Target, a type II toxin-antitoxin system VapC family toxin from Chloroflexales: MKPFTQLPDGAEIFIDTNIFVLAGAAGNLGTQCQELLSRVRQRHIRGFTATFVVAEVTHRVMVNEARAQLQRTARETVERLQQDPALIRSLTRHLAVASDIGKAGVDILPLTVKDLHASKAYRRDYGLLTNDSLIVAVMRNQRLRHLASHDGGFSRVAGLQLWNPGRE

Starting design, an 81-residue minibinder: NDHFSLMNMGREALRAGDIALAKAILNVYKLDLQEAIKELEDFLKSPEGASDPEELKKLISDVEDAEEIYESFKKMLRAAQ

Structure prediction before any mutation:
Amino acid sequence: MKPFTQLPDGAEIFIDTNIFVLAGAAGNLGTQCQELLSRVRQRHIRGFTATFVVAEVTHRVMVNEARAQLQRTARETVERLQQDPALIRSLTRHLAVASDIGKAGVDILPLTVKDLHASKAYRRDYGLLTNDSLIVAVMRNQRLRHLASHDGGFSRVAGLQLWNPGRE
Amino acid sequence: NDHFSLMNMGREALRAGDIALAKAILNVYKLDLQEAIKELEDFLKSPEGASDPEELKKLISDVEDAEEIYESFKKMLRAAQ
């Protein structure tokens, strides 16, 4: 696990959901995530993500907008949204997520059936949850070695360099 | 035009003078911190709490991260009032 400040210019890096949703937060964690995305926008590094990560960011944005209205936990908010289509229809901030990620200069990679099949080995060999195994599968298919994630569990993956927003 | 993070939603609220929305977002961060603390406390009370130092380290880090976010936004909100 390495801090983002040690990532050299010219690197190609896959960006996990938590980097997007933490970016711009006050404090060290959010500042580091925002700086990473700024380096992508300035083309100092090459940022990648995947369609299913964008979908997860979209979900998190929807839930967070509803949380600001309901003032409830994420779990309670998701339960309420599942029972309340009118509330879902009233939320708007999620609508621009995919286009905003593209405008940030991030390349959005497909998730393929080949990636789905490859992911089984990463669950077996590294004990990864499903979506984490899909990140590894897409990365291996695209020959990406660098991952930006707040989730330390990726440090178990051989041949993958984890870049994590650290504490000072 | 960055719509990904709850914090950017909070910054927009502060710029717009929407203090009610900013306070609602602060309360959401407070709930996140309370959840992280409860998860750590439950882990320490459990049989697994004595035997999994990596999970303990993760849960402590989660509390520290949630606290930093909460306190940072709280400071921004107080400065705006």

Binder F4, in the N-terminal loop, occupies a largely hydrophobic patch formed by target F20, V57, V97, D100 and I101. Binder helix 1 meets target G24, A25, N64, E65 and R93. Helix 2 lies along target R67 and Q71 to T73, and helix 4 reaches target G27 and R167. All structures and binding effects described here are computed, not measured.

## Variant 1: E68A

E68A, in helix 4, leaves predicted binding about the same. The glutamate rests against target G27 and forms a salt bridge with target R167, whereas alanine only grazes target A26. That bridge appears dispensable, and the starting design remains the parent sequence.

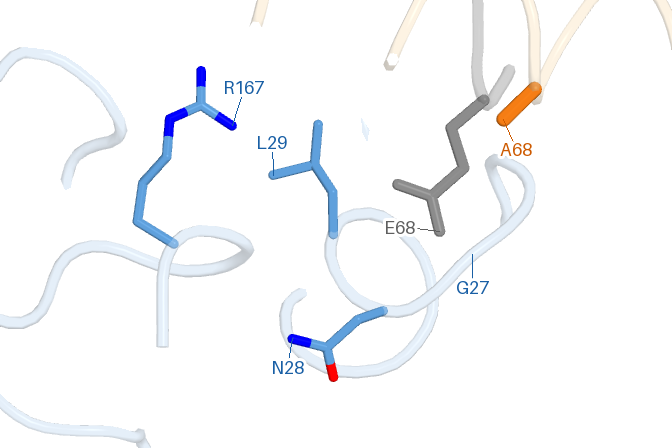
E68A near target G27 and R167, with the old side chain gray, the new one orange and target residues blue. These views use one predicted model apiece and draw its polar contacts as dashes; only those that persist from model to model count as bonds in the text.

## Variant 2: M7W, A24Q, V28W, E68T

Together, M7W, A24Q, V28W and E68T underperform severely in silico. In the parent, helix 1 residue M7 lies against target G24 and A25, while helix 2 residues A24 and V28 meet target Q71 and R67. The variant has no reliable pose. Two bulky tryptophans may crowd the interface, but neither is tested alone.

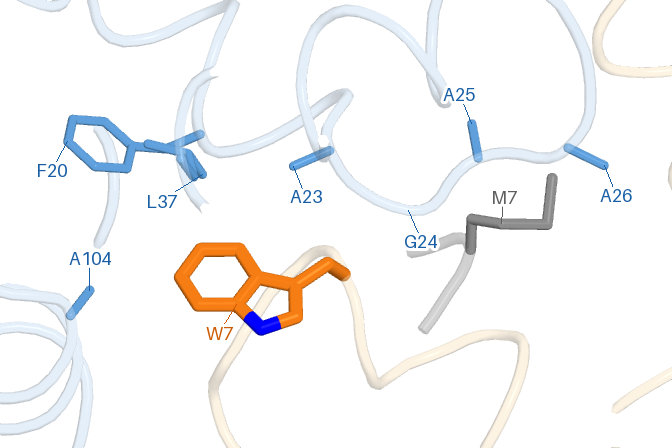
M7W superimposed on the parent pose, near target A23, G24 and A25.

## Variant 3: F4I, E35L, D65S, E68Q

The combination of F4I, E35L, D65S and E68Q is strongly disfavored by the calculation. It removes the aromatic ring from the hydrophobic patch, alters the helix 2 contact with target T73, and neutralizes both helix 4 acids bridging to target R167. Any of these could matter, and the new placement is too uncertain to distinguish them.

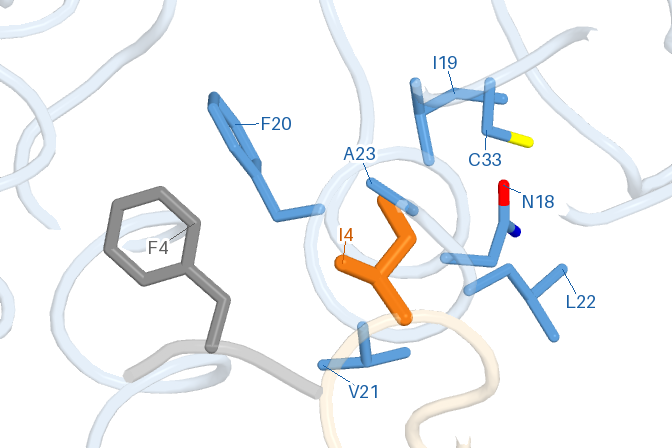
F4I overlaid on the parent pose, near target F20, V21 and A23.

## Variant 4: L31K

On its own, L31K in helix 2 is predicted to impair binding. Leucine lies against target R72, so lysine would trade a nonpolar contact for a positive charge beside an arginine. Repulsion is plausible, although the variant cannot be placed with confidence.

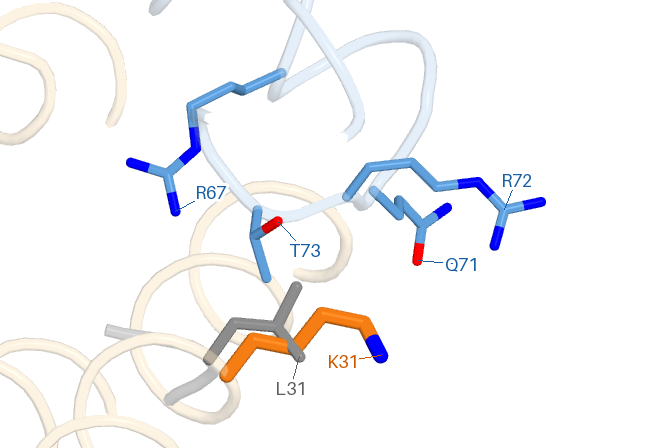
L31K beside target R67, Q71, R72 and T73.

## Variant 5: E12K

The helix 1 charge reversal E12K performs about as well as the parent in silico and is not retained. A salt bridge with target R93 gives way to like charges in close proximity. The contacts do not explain why this is tolerated.

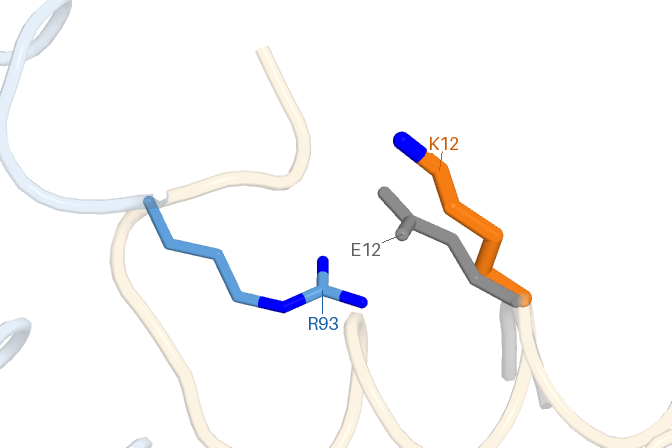
E12K beside target R93.

## Variant 6: N1K, L31D, E35N, D65H

With N1K, L31D, E35N and D65H, the design underperforms in silico. Binder N1 has no stable partner in the parent, while L31, E35 and D65 meet target R72, T73 and R167, respectively. No dependable pose emerges. Losing the leucine may contribute, as in variant 4, but its effect is not isolated.

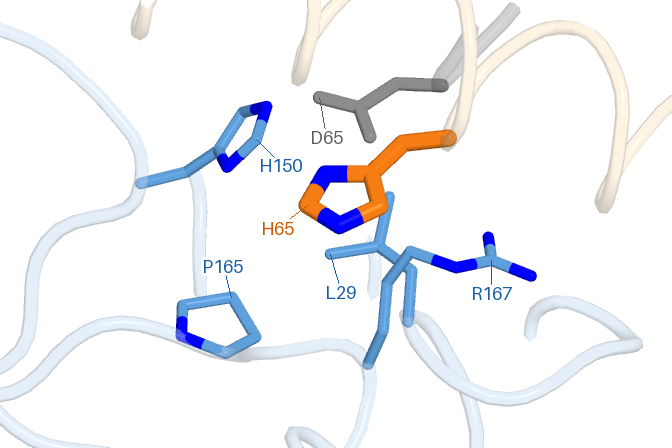
D65H near target L29, H150 and R167.

## Variant 7: F4M, E12L, L31E, D65K

Introducing F4M, E12L, L31E and D65K is predicted to impair binding greatly. The binder loses its ring in the hydrophobic patch, its leucine against target R72 and salt bridges to target R93 and R167. With the resulting geometry unresolved, no single loss can be held responsible.

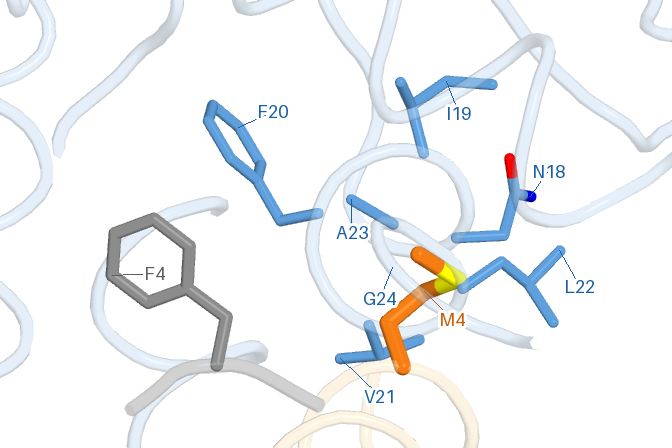
F4M laid onto the parent pose, near target F20, A23 and G24.

## Variant 8: E68Y

E68Y is neither favored nor disfavored by the calculation. Tyrosine keeps the contact with target G27 and adds target A26, but gives up the bridge to target R167. The position seems to accommodate a ring without benefiting from it.

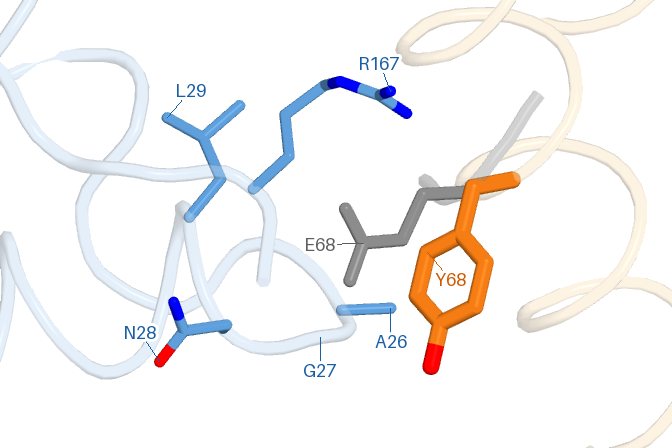
E68Y beside target A26, G27 and R167.

## Variant 9: E68D

Shortening the acid through E68D makes little difference to predicted binding. Aspartate loses the contacts with target G27 and R167 and only brushes target A26. Alongside alanine and tyrosine, this suggests a permissive position.

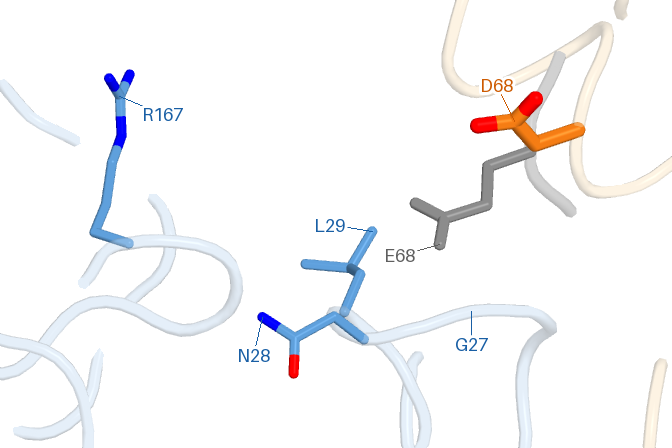
E68D near target G27, N28 and R167.

## Variant 10: E12R, E35L, E64D, E68D

The set E12R, E35L, E64D and E68D underperforms in silico, so the starting design is still the parent sequence. The original glutamates contact target R93, T73, G27 and R167, with binder E64 in helix 4 only skimming the last. Their replacements cannot be positioned reliably. Since E68D alone is neutral, the cost probably comes from the other substitutions or the combination.

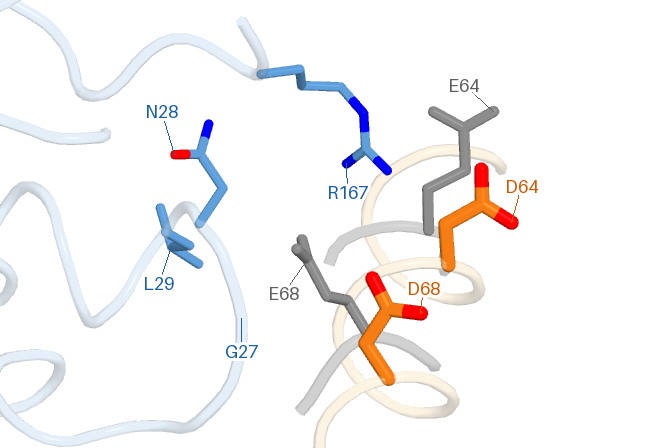
E68D and E64D near target G27, L29 and R167.

## Variant 11: E12L

E12L alone is predicted to improve binding, and this variant becomes the parent sequence. The salt bridge to target R93 dwindles to a marginal contact, and the binder shifts. Its H3 gains target K103, while its F4 leaves target V57, V97 and D100 for L37 and A104. The gain may reflect this rearrangement, since the leucine itself makes so little contact.

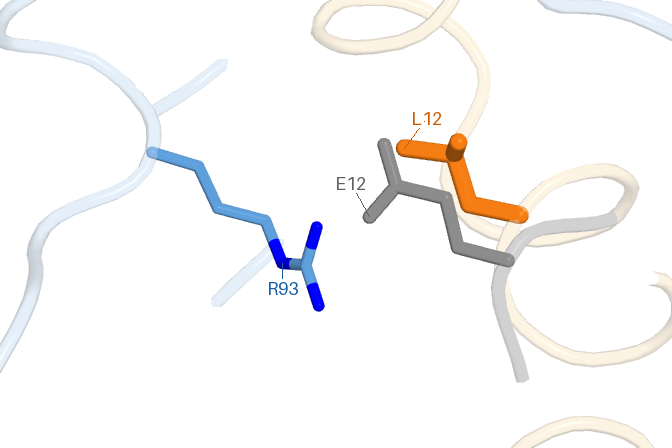
E12L beside target R93.

## Variant 12: F4R, D32G, E64W, I69L

Against the new parent, F4R, D32G, E64W and I69L are heavily disfavored by the calculation. Binder F4 meets target L37 and A104 in that parent, binder D32 and E64 bridge to target R67 and R167, and binder I69 in helix 4 contacts target A25. The variant lacks a credible pose. A charge on a nonpolar surface, lost salt bridges and a destabilizing glycine in helix 2 are all possible causes.

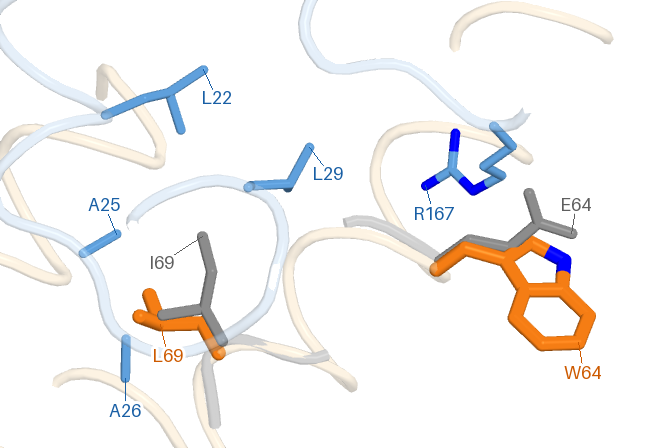
E64W and I69L overlaid on the parent pose, near target A25, L29 and R167.

## Variant 13: D2L, M9I, L12E, I25V

Carrying D2L, M9I, I25V and the reversion L12E, this variant outperforms the parent by a wide margin in silico and replaces it. In the binder's N-terminal loop, D2 has no lasting contact, whereas L2 nestles against target F20, D100, I101 and A104. The pose shifts again: binder F4 exchanges target L37 and A104 for V57, V61 and V97, and binder H3 releases target K103.

In helix 1, I9 keeps the methionine's contacts with target E65 and R93 and adds target A68, while E12 restores the bridge to target R93. In helix 2, V25 only grazes target A68, as isoleucine does. Fuller coverage of the hydrophobic patch by L2 and F4 is a plausible explanation, but no substitution is isolated.

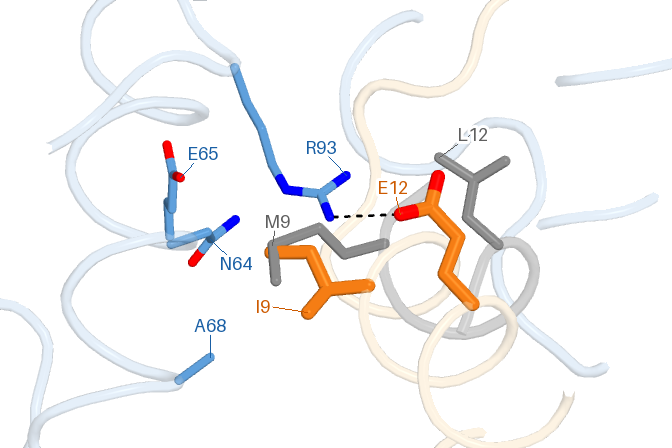
M9I and L12E near target E65, A68 and R93.

## Variant 14: L2K, L6A, R11K, L21S

L2K, L6A, R11K and L21S together are predicted to impair binding and are not carried forward. Binder K2 loses the hydrophobic patch, and S21 in helix 2 loses a faint contact with target A68. In helix 1, A6 trades packing against target N64 for a backbone hydrogen bond to target D100. Binder K11 hydrogen-bonds to the backbone of target A25 instead of G24 and also contacts target A26.

The binder moves, with its F4 returning from target V57, V61 and V97 to L37 and A104, and its S5 backbone bonding to target R93. The new polar contacts apparently fail to offset the lost nonpolar packing.

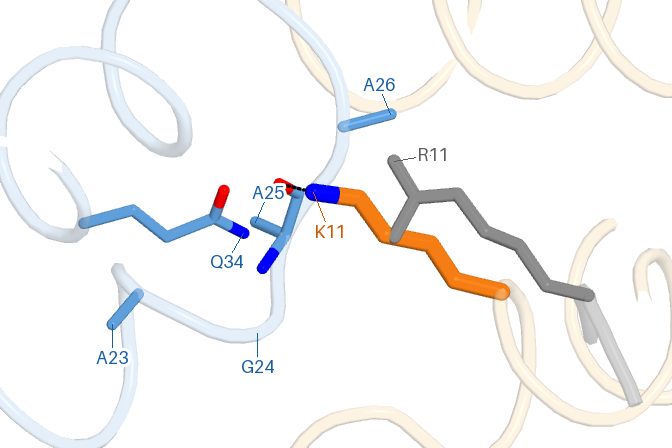
R11K beside target G24, A25 and A26.

## Variant 15: E12S

E12S is disfavored by the calculation, leaving the parent sequence unchanged. Serine scarcely reaches target R93, so the salt bridge disappears. The bridge may help in this parent, but its value appears to depend on context: in the starting design, lysine is tolerated and leucine is favored.

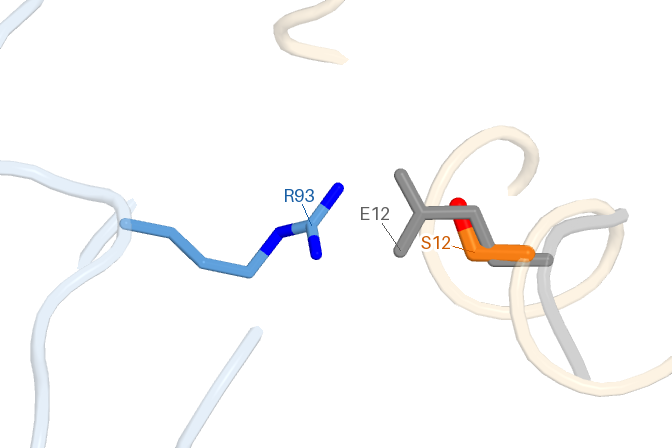
E12S beside target R93.

## Variant 16: F4H, L6F, V28N, D32I

The variant with F4H, L6F, V28N and D32I underperforms markedly in silico. It brings a more polar ring to the hydrophobic patch, enlarges the side chain beside target N64, and replaces both the nonpolar and acidic partners of target R67. No trustworthy pose is available to separate these effects.

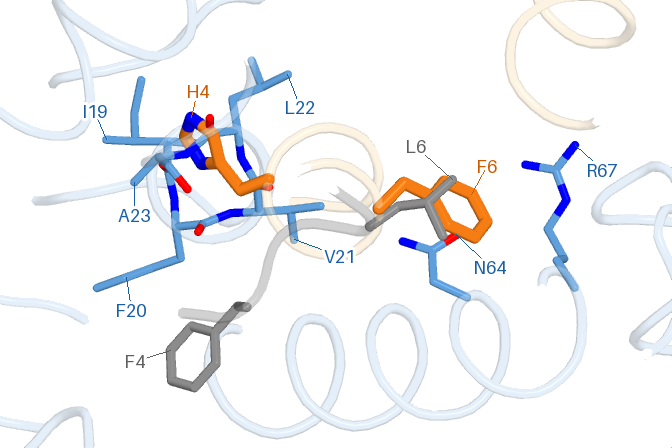
F4H and L6F superimposed on the parent pose, near target F20, N64 and R67.

## Final design and target preferences

Variant 13 is the best design overall. It differs from the start by D2L, M9I and I25V, far outperforms it in silico, and has a confidently predicted interface.

Final sequence: NLHFSLMNIGREALRAGDIALAKAVLNVYKLDLQEAIKELEDFLKSPEGASDPEELKKLISDVEDAEEIYESFKKMLRAAQ

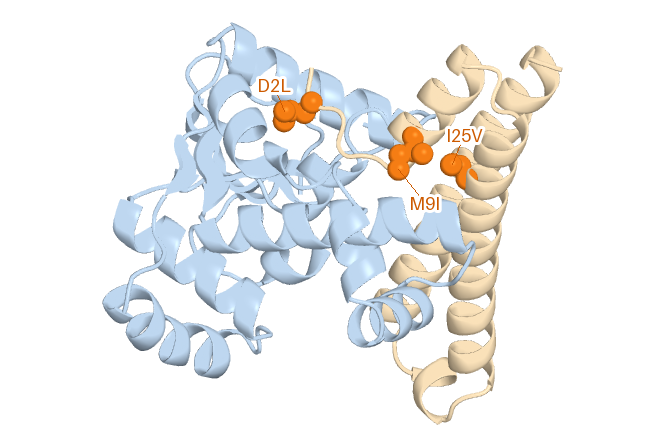
The final complex, with the target pale blue, the binder pale orange and side chains that differ from the start as orange spheres.

The predictions favor nonpolar side chains on the target patch around F20 and I101: leucine at binder position 2, reaching target A104, and phenylalanine at position 4, reaching target V57, V61 and V97. Every variant replacing F4 fares far worse, although each carries other substitutions.

In helix 1 of the favored design, L6, M7 and I9 provide packing, R11 hydrogen-bonds to the backbone of target G24, and E12 pairs with target R93. Helix 2 addresses the target's arginines through both packing and charge, with binder V28 and D32 at target R67 and binder L31 at target R72, while binder N27 hydrogen-bonds to target Q71. Binder position 68 accepts small, acidic or aromatic residues, at least in the starting design.

Single substitutions argue against lysine at binder position 31 and, in the final design, serine at position 12. More tentatively, the predictions for combined substitutions disfavor charge at position 2, acids at 31, tryptophans at 7 and 28, and loss of F4 or D32.